Student: The target is a nucleic-acid-binding protein from Oscillatoriales that contains a PIN domain, a fold often found in enzymes that cut RNA. The binder is a 65-residue minibinder. Here are the sequences.
Target: MKRVLFDSDVVLDVLLERQPFFAASALALDAVGQGKVEGYIAGHSITNIFYLLRRHLGKEKSQEVLMNLMSKMVTAGVTDAVIRSAFSSGFKDFEDGVTYAAAAGVGVDYIVTRNIKDFRLGSIPAMLPEVFSNIILVSEGE
Starting binder: MTEAEKRQFERELREQVKTMTIDEIHQELAKYIDEAFVMGDKVAEDQTPVMLKVYLDTKAARARQ

Structure prediction before any mutation:
Amino acid sequence: MKRVLFDSDVVLDVLLERQPFFAASALALDAVGQGKVEGYIAGHSITNIFYLLRRHLGKEKSQEVLMNLMSKMVTAGVTDAVIRSAFSSGFKDFEDGVTYAAAAGVGVDYIVTRNIKDFRLGSIPAMLPEVFSNIILVSEGE
Amino acid sequence: MTEAEKRQFERELREQVKTMTIDEIHQELAKYIDEAFVMGDKVAEDQTPVMLKVYLDTKAARARQ
């Protein structure tokens, strides 16, 4: 079974129903719900998601939504080693460097993100949600 | 949902999608996924695999036209 890290932008597209990305990001995330892949979220992304959800939904609803998400997803650890790796990674955006290092620490096969260029320095393939869905869900239907 | 309920739901979906574009069907599927993933709705969790099947089948059939 493939291990896939979902970047926070893709997760937020679904949680906040952000158009025009909602449908593509939802279908990509459904690969986890269908049991096609093992889905991961980086630990620092979870805290960022909660912060943003709280502003839109309030504390109690945000906790409920995030707990539902976490019942289906695995947290990719953001350890001291991950943070140190991010500092030496050469990624333009430090947060993306941390996301990549967490993905590498788990040994994921793919990263699903809307910002594939931000991950081009790493060896783990980064894919747009629609490209990922085509490979995992749509292509299997043929 | 029972298997009979799922089959009836599928029949209803297949009739409904005849009047919808692929983009519209995709948006409807996304709503089922949202209800299942975000809201934790147990009925939506059962409905999503059925809607996904209908979406993929419809997309494949129209691509052959």
What does the site look like?

Tutor: It is mostly helical. Greasy target residues such as L15, F22, A23, A26, L29, V65 and L137 are interspersed with charged ones: E17 and D30 are acidic, K61 and K72 basic. The binder covers it mainly with helix 2, from H26 to M39, while helix 3 adds E45, L52 and L56. Every structure and every affinity verdict we discuss is computed; none comes from an experiment.

Student: The first step is E45->P. In helix 3, E45 forms a salt bridge with the target's K72. What does proline do?

Tutor: It is expected to reduce affinity sharply, so the starting design remains the parent. The model finds no dependable placement for P45. A likely reason is that proline has no charge to offer K72.

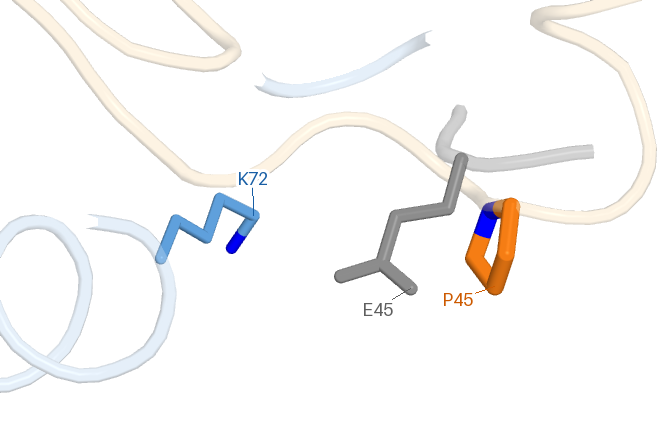
Binder E45->P near the target's K72, with the old side chain gray, the new one orange and target residues blue; the variant is laid onto the parent's pose. Dashes in these pictures mark polar contacts in a single prediction; the text follows the consensus of the predictions, so the two can differ.

Student: Next is K31->Q, in helix 2. K31 only grazes the target's F22. Does a neutral side chain matter?

Tutor: Affinity is expected to stay about the same, and the parent is kept. Q31 rests more fully against F22, but that extra contact brings no predicted gain, perhaps because a polar side chain gets little from an aromatic ring.

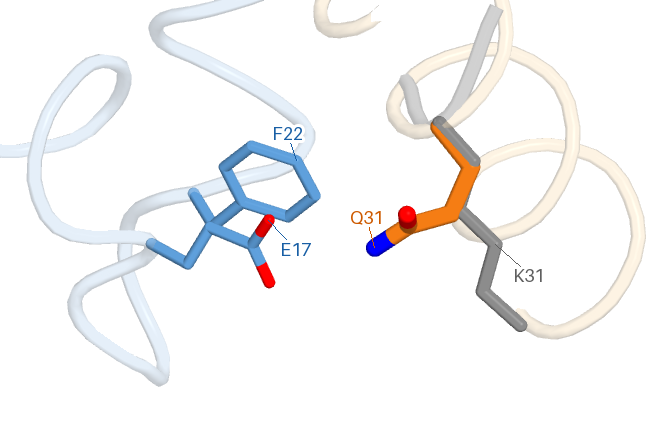
Binder K31->Q beside the target's E17 and F22.

Student: Now F37->M. F37 sits in helix 2 against the target's L29, V32, G33, L69, K72 and M73. What happens when the ring goes?

Tutor: This substitution is expected to enhance affinity, and it becomes the parent. M37 keeps L29, G33 and K72 but gives up the other three. Elsewhere, the binder's I33 gains L27, while L52 and L56 both reach L137. Perhaps methionine, flexible and still greasy, lets these neighbors settle closer.

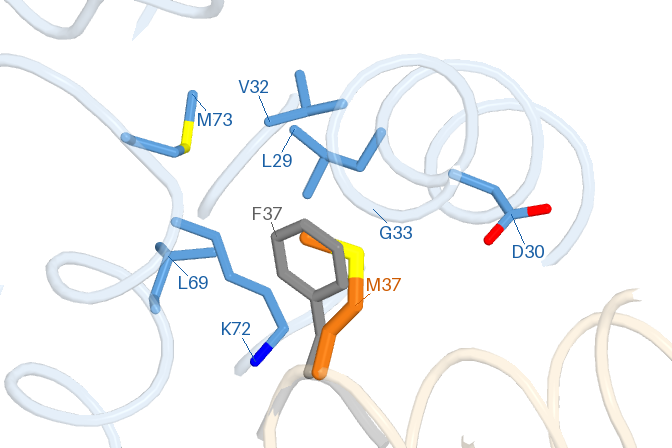
Binder F37->M among the target's L29, V32, G33, L69, K72 and M73.

Student: With M37 in place, the next step is M39->E. M39, near the end of helix 2, lies against the target's K61. Could an acid pair with that lysine?

Tutor: It looks plausible on charge, yet the change is expected to reduce affinity by a large margin, and the parent stands. No reliable pose emerges, so no pairing with K61 can be claimed. Possibly the loss of a greasy side chain costs more than the opposite charge returns.

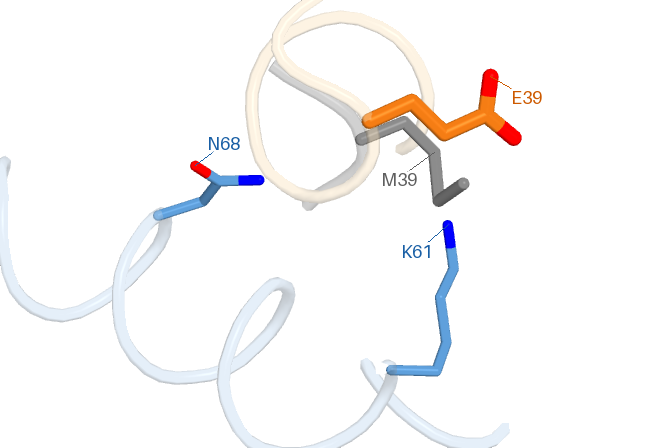
Binder M39->E near the target's K61 and N68, laid onto the parent's pose.

Student: What about P49->K in helix 3? P49 makes only slight contact with the target's Q34.

Tutor: A large reduction in affinity is expected here too, so the parent is unchanged. K49 has no trustworthy placement. So small a contact doesn't explain so large a drop, and the cause stays open.

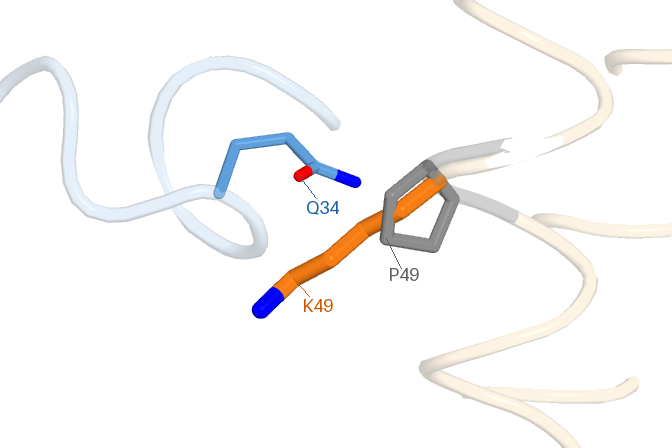
Binder P49->K near the target's Q34, laid onto the parent's pose.

Student: Back to position 39, with M39->D. Methionine still touches K61, and aspartate is a shorter acid than glutamate. Does the length matter?

Tutor: Apparently not enough: D39 is also expected to reduce affinity strongly, and M39 stays in the parent. Again the pose is uncertain. Since both acids fare poorly, the shared loss of a greasy side chain remains a reasonable inference.

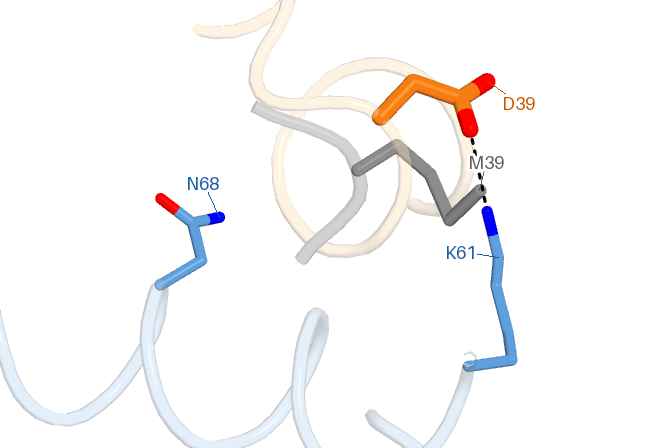
Binder M39->D near the target's K61 and N68.

Student: K31->Q comes up again, this time with M37 in the parent. K31 still just brushes F22. Is the answer the same?

Tutor: No. On this background it is expected to reduce affinity greatly, and the parent keeps K31. Q31 holds no steady target contact, and two contacts vanish elsewhere: Q27's hydrogen bond to the target's Q19, and L52's touch on L137. Those losses fit the drop, but why the background matters so much isn't clear from the contacts.

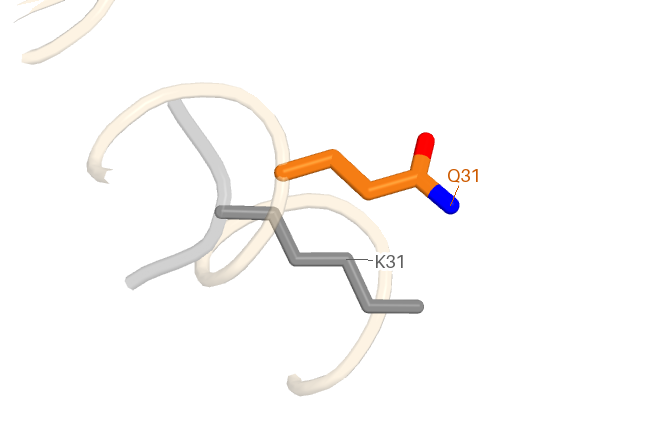
Binder K31->Q in the parent carrying M37, with no target residue close enough to be drawn.

Student: The next step is I33->T. I33 sits in the middle of helix 2, against the target's A26, L27 and D30. Can threonine, similarly branched, stand in?

Tutor: It is expected to reduce affinity severely, so I33 stays. The model can't place T33 with confidence. Threonine is smaller and carries a polar hydroxyl, which probably suits the greasy A26 and L27 less well.

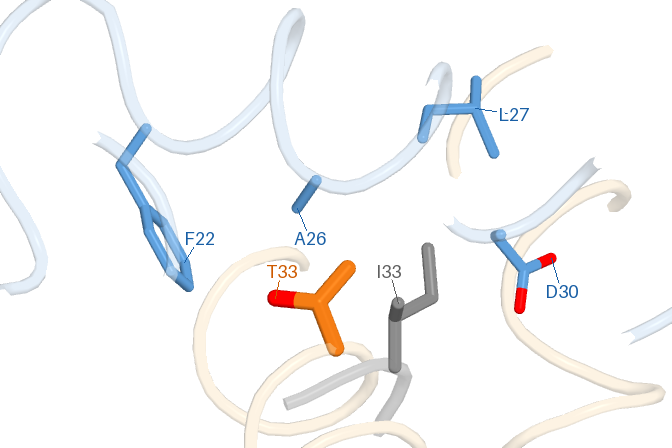
Binder I33->T beside the target's F22, A26, L27 and D30.

Student: Then G40->R, in the loop after helix 2. G40 has a faint contact with the target's N68. Would a long, charged side chain reach more?

Tutor: Any extra reach doesn't show up as a benefit: affinity is expected to fall steeply, and the parent is retained. R40 has no dependable pose, so its contacts can't be read, and they offer no explanation.

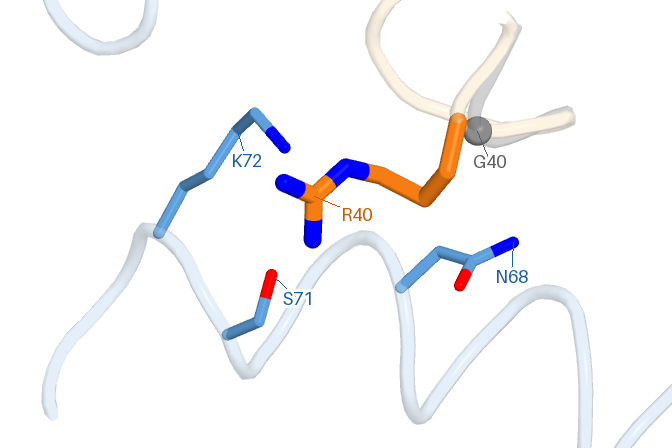
Binder G40->R near the target's N68, S71 and K72, laid onto the parent's pose.

Student: How about A30->L? A30 is a small helix 2 residue resting on the target's F22 and A23, both greasy. Is there room for more?

Tutor: The predictions suggest not. Leucine is expected to reduce affinity heavily, without a settled pose, and A30 stays in the parent. The likely problem is size: the greasy character is kept, but the side chain is much bulkier.

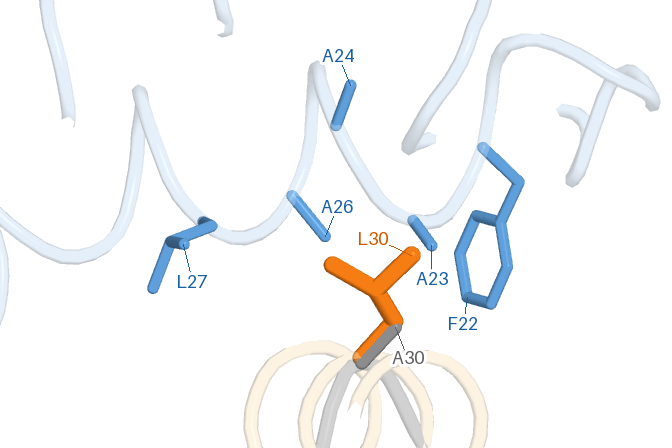
Binder A30->L near the target's F22, A23, A24, A26 and L27, laid onto the parent's pose.

Student: D34->F is next. In helix 2, D34 leans on the target's F22 but has its negative charge close to E17, also negative. What does an aromatic ring change?

Tutor: A great deal: the substitution is expected to enhance affinity strongly, and it joins M37 in the new parent. F34 lies against both E17 and F22. It probably helps that the repulsion between like charges is gone and a ring now meets F22. The gain comes even though I33 loses L27 and L56 loses its fuller contact with L137.

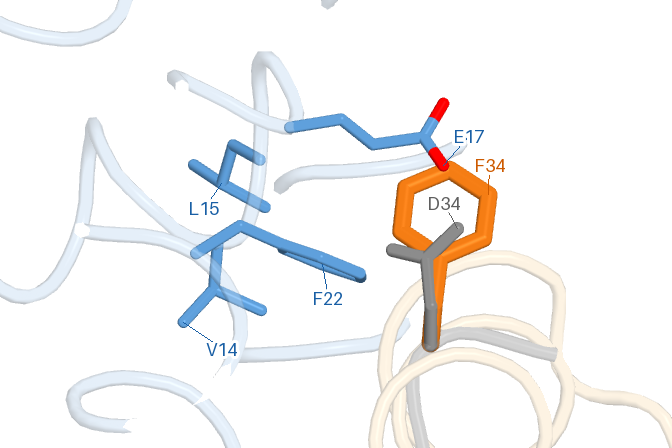
Binder D34->F beside the target's V14, L15, E17 and F22.

Student: With F34 and M37 both in the parent, consider L52->M. L52 is in helix 3, against the target's Q34.

Tutor: No real change in affinity is expected, and the parent keeps L52. M52 leaves Q34 and lightly meets L27 and D30, while the binder's L29 and I33 gain L27 and L56 gains L137. Both side chains are greasy and similar in size, which may be why the trade comes out even.

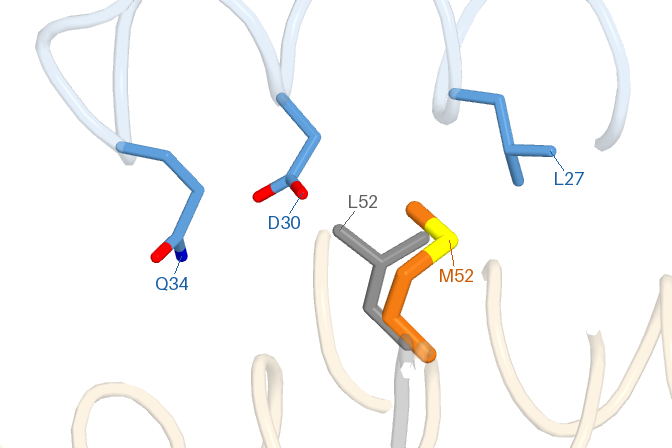
Binder L52->M near the target's L27, D30 and Q34.

Student: Further along helix 3 is L56->K. L56 has only light contact with the target's L137 and V138. Does lysine lose that?

Tutor: It gains contact, in fact, yet affinity is expected to hold level, so L56 stays in the parent. K56 lies along L137 and V138, and its side chain hydrogen-bonds to the backbone of L137. Q27 also picks up A23, but P49 loses Q34. The new hydrogen bond may simply be offset by the cost of taking a charged group out of water.

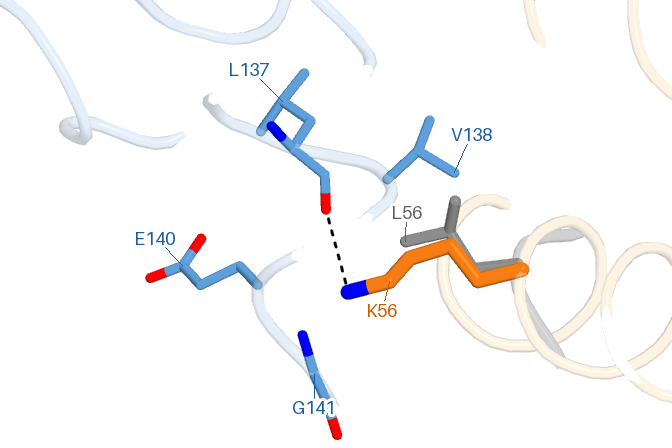
Binder L56->K near the target's L137, V138, E140 and G141.

Student: L29->R puts a positive charge in helix 2, where L29 barely meets the target's L27. Is D30 within reach?

Tutor: Yes, R29 forms a salt bridge with D30 and rests on L27. Even so, affinity is expected to be roughly unchanged, and the parent is kept. I33 gains L27 and T48 gains a hydrogen bond to Q34, but H26 loses its contacts with A23 and Q27 its hydrogen bond to Q19. The new charge pair is probably paid for by those losses.

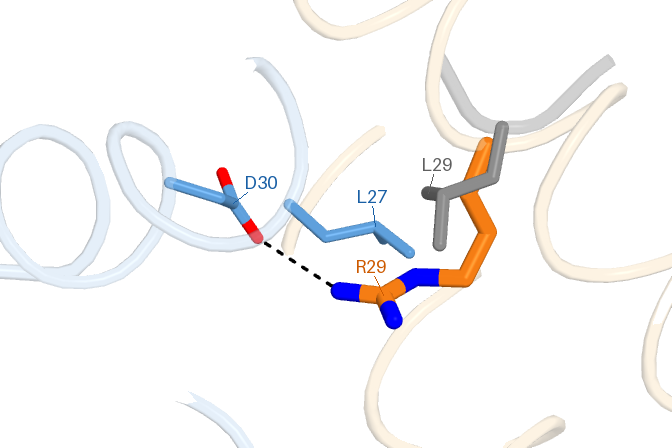
Binder L29->R near the target's L27 and D30.

Student: Position 30 returns with A30->I. Alanine still sits on F22 and A23. Does a branched side chain fit where leucine was tried?

Tutor: It is expected to reduce affinity drastically as well, so A30 remains. I30 does touch F22, A23 and A26, and I33, M39 and E45 each gain a contact. But H26 loses A23 and Q27 loses Q19. As with leucine, extra bulk is the probable fault, here perhaps pushing those neighbors off.

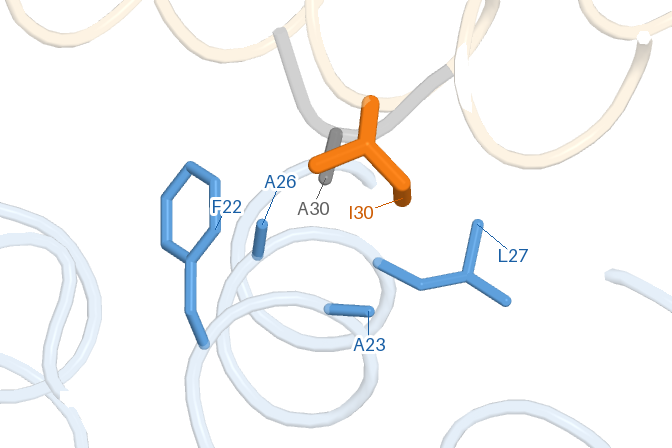
Binder A30->I beside the target's F22, A23, A26 and L27.

Student: V38->T is a subtle one. In helix 2, V38 lies on the target's L15 and V65, and its backbone hydrogen-bonds to N68.

Tutor: It is expected to reduce affinity, though less drastically than many of the others, and V38 stays in the parent. T38 keeps V65 and the backbone hydrogen bond but gives up L15. F34 picks up L15, while M37 loses G33. The added hydroxyl is probably a poor match for a greasy patch.

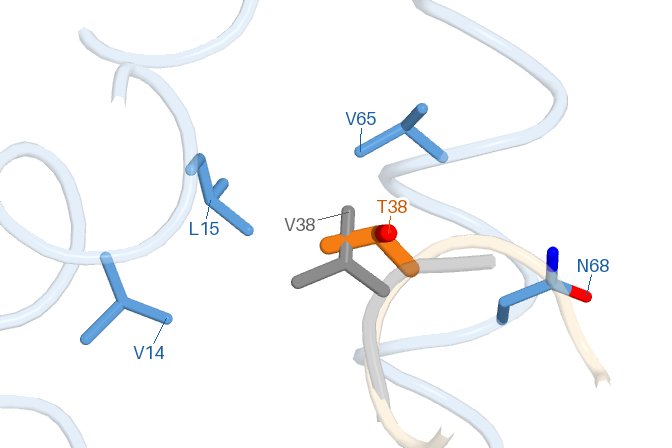
Binder V38->T near the target's V14, L15, V65 and N68.

Student: And G40->K, in the loop where arginine was tried? Glycine still makes only faint contact with N68.

Tutor: Lysine is expected to leave affinity about where it was, so the parent keeps G40. K40 rests on N68, and I33 gains L27. Positive charge alone therefore can't account for arginine's poor result, and the contacts don't reveal what does.

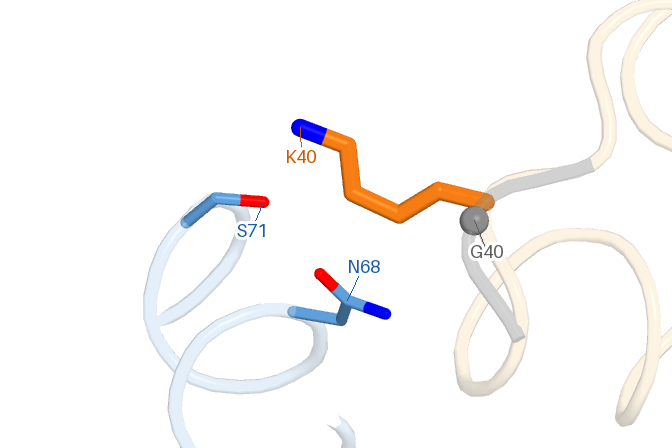
Binder G40->K near the target's N68 and S71.

Student: So which design comes out ahead?

Tutor: The parent carrying F37->M and D34->F. Its affinity is expected to be far higher than the starting design's, with a confidently modelled interface, though whether it really binds is unknown.
Final binder: MTEAEKRQFERELREQVKTMTIDEIHQELAKYIFEAMVMGDKVAEDQTPVMLKVYLDTKAARARQ

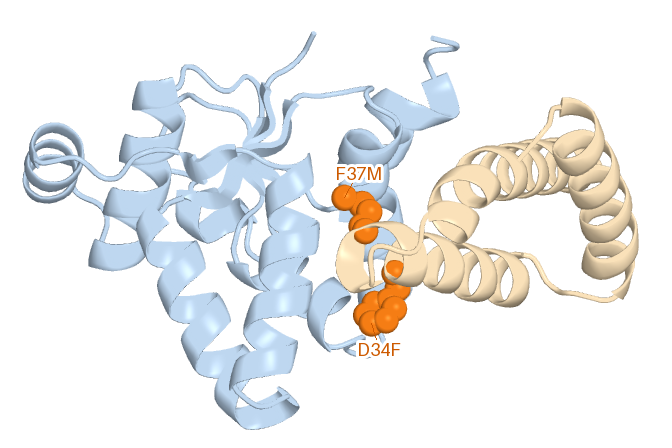
The whole final complex, with the target pale blue, the binder pale orange and the side chains that differ from the start as orange spheres.

Student: What does this target want from a binder, then?

Tutor: The predictions favor a mostly greasy helix 2. Position 34 wants an aromatic ring on F22, not an acid facing E17. Position 37 does better with flexible methionine than with phenylalanine. I33 and V38 should stay greasy and avoid threonine's hydroxyl, and M39 should not become an acid, even beside K61. Position 30 should stay small.

In helix 3, keep E45 to pair with K72, and keep P49, though the reason there is unclear. Positions 29, 52 and 56 tolerate the changes tried, without gain. K31 is best left alone, since glutamine's effect depends on the background; at position 40, glycine or lysine is favored over arginine. The broader lesson is that a new contact is no guarantee of stronger predicted binding: it has to be weighed against what its neighbors lose.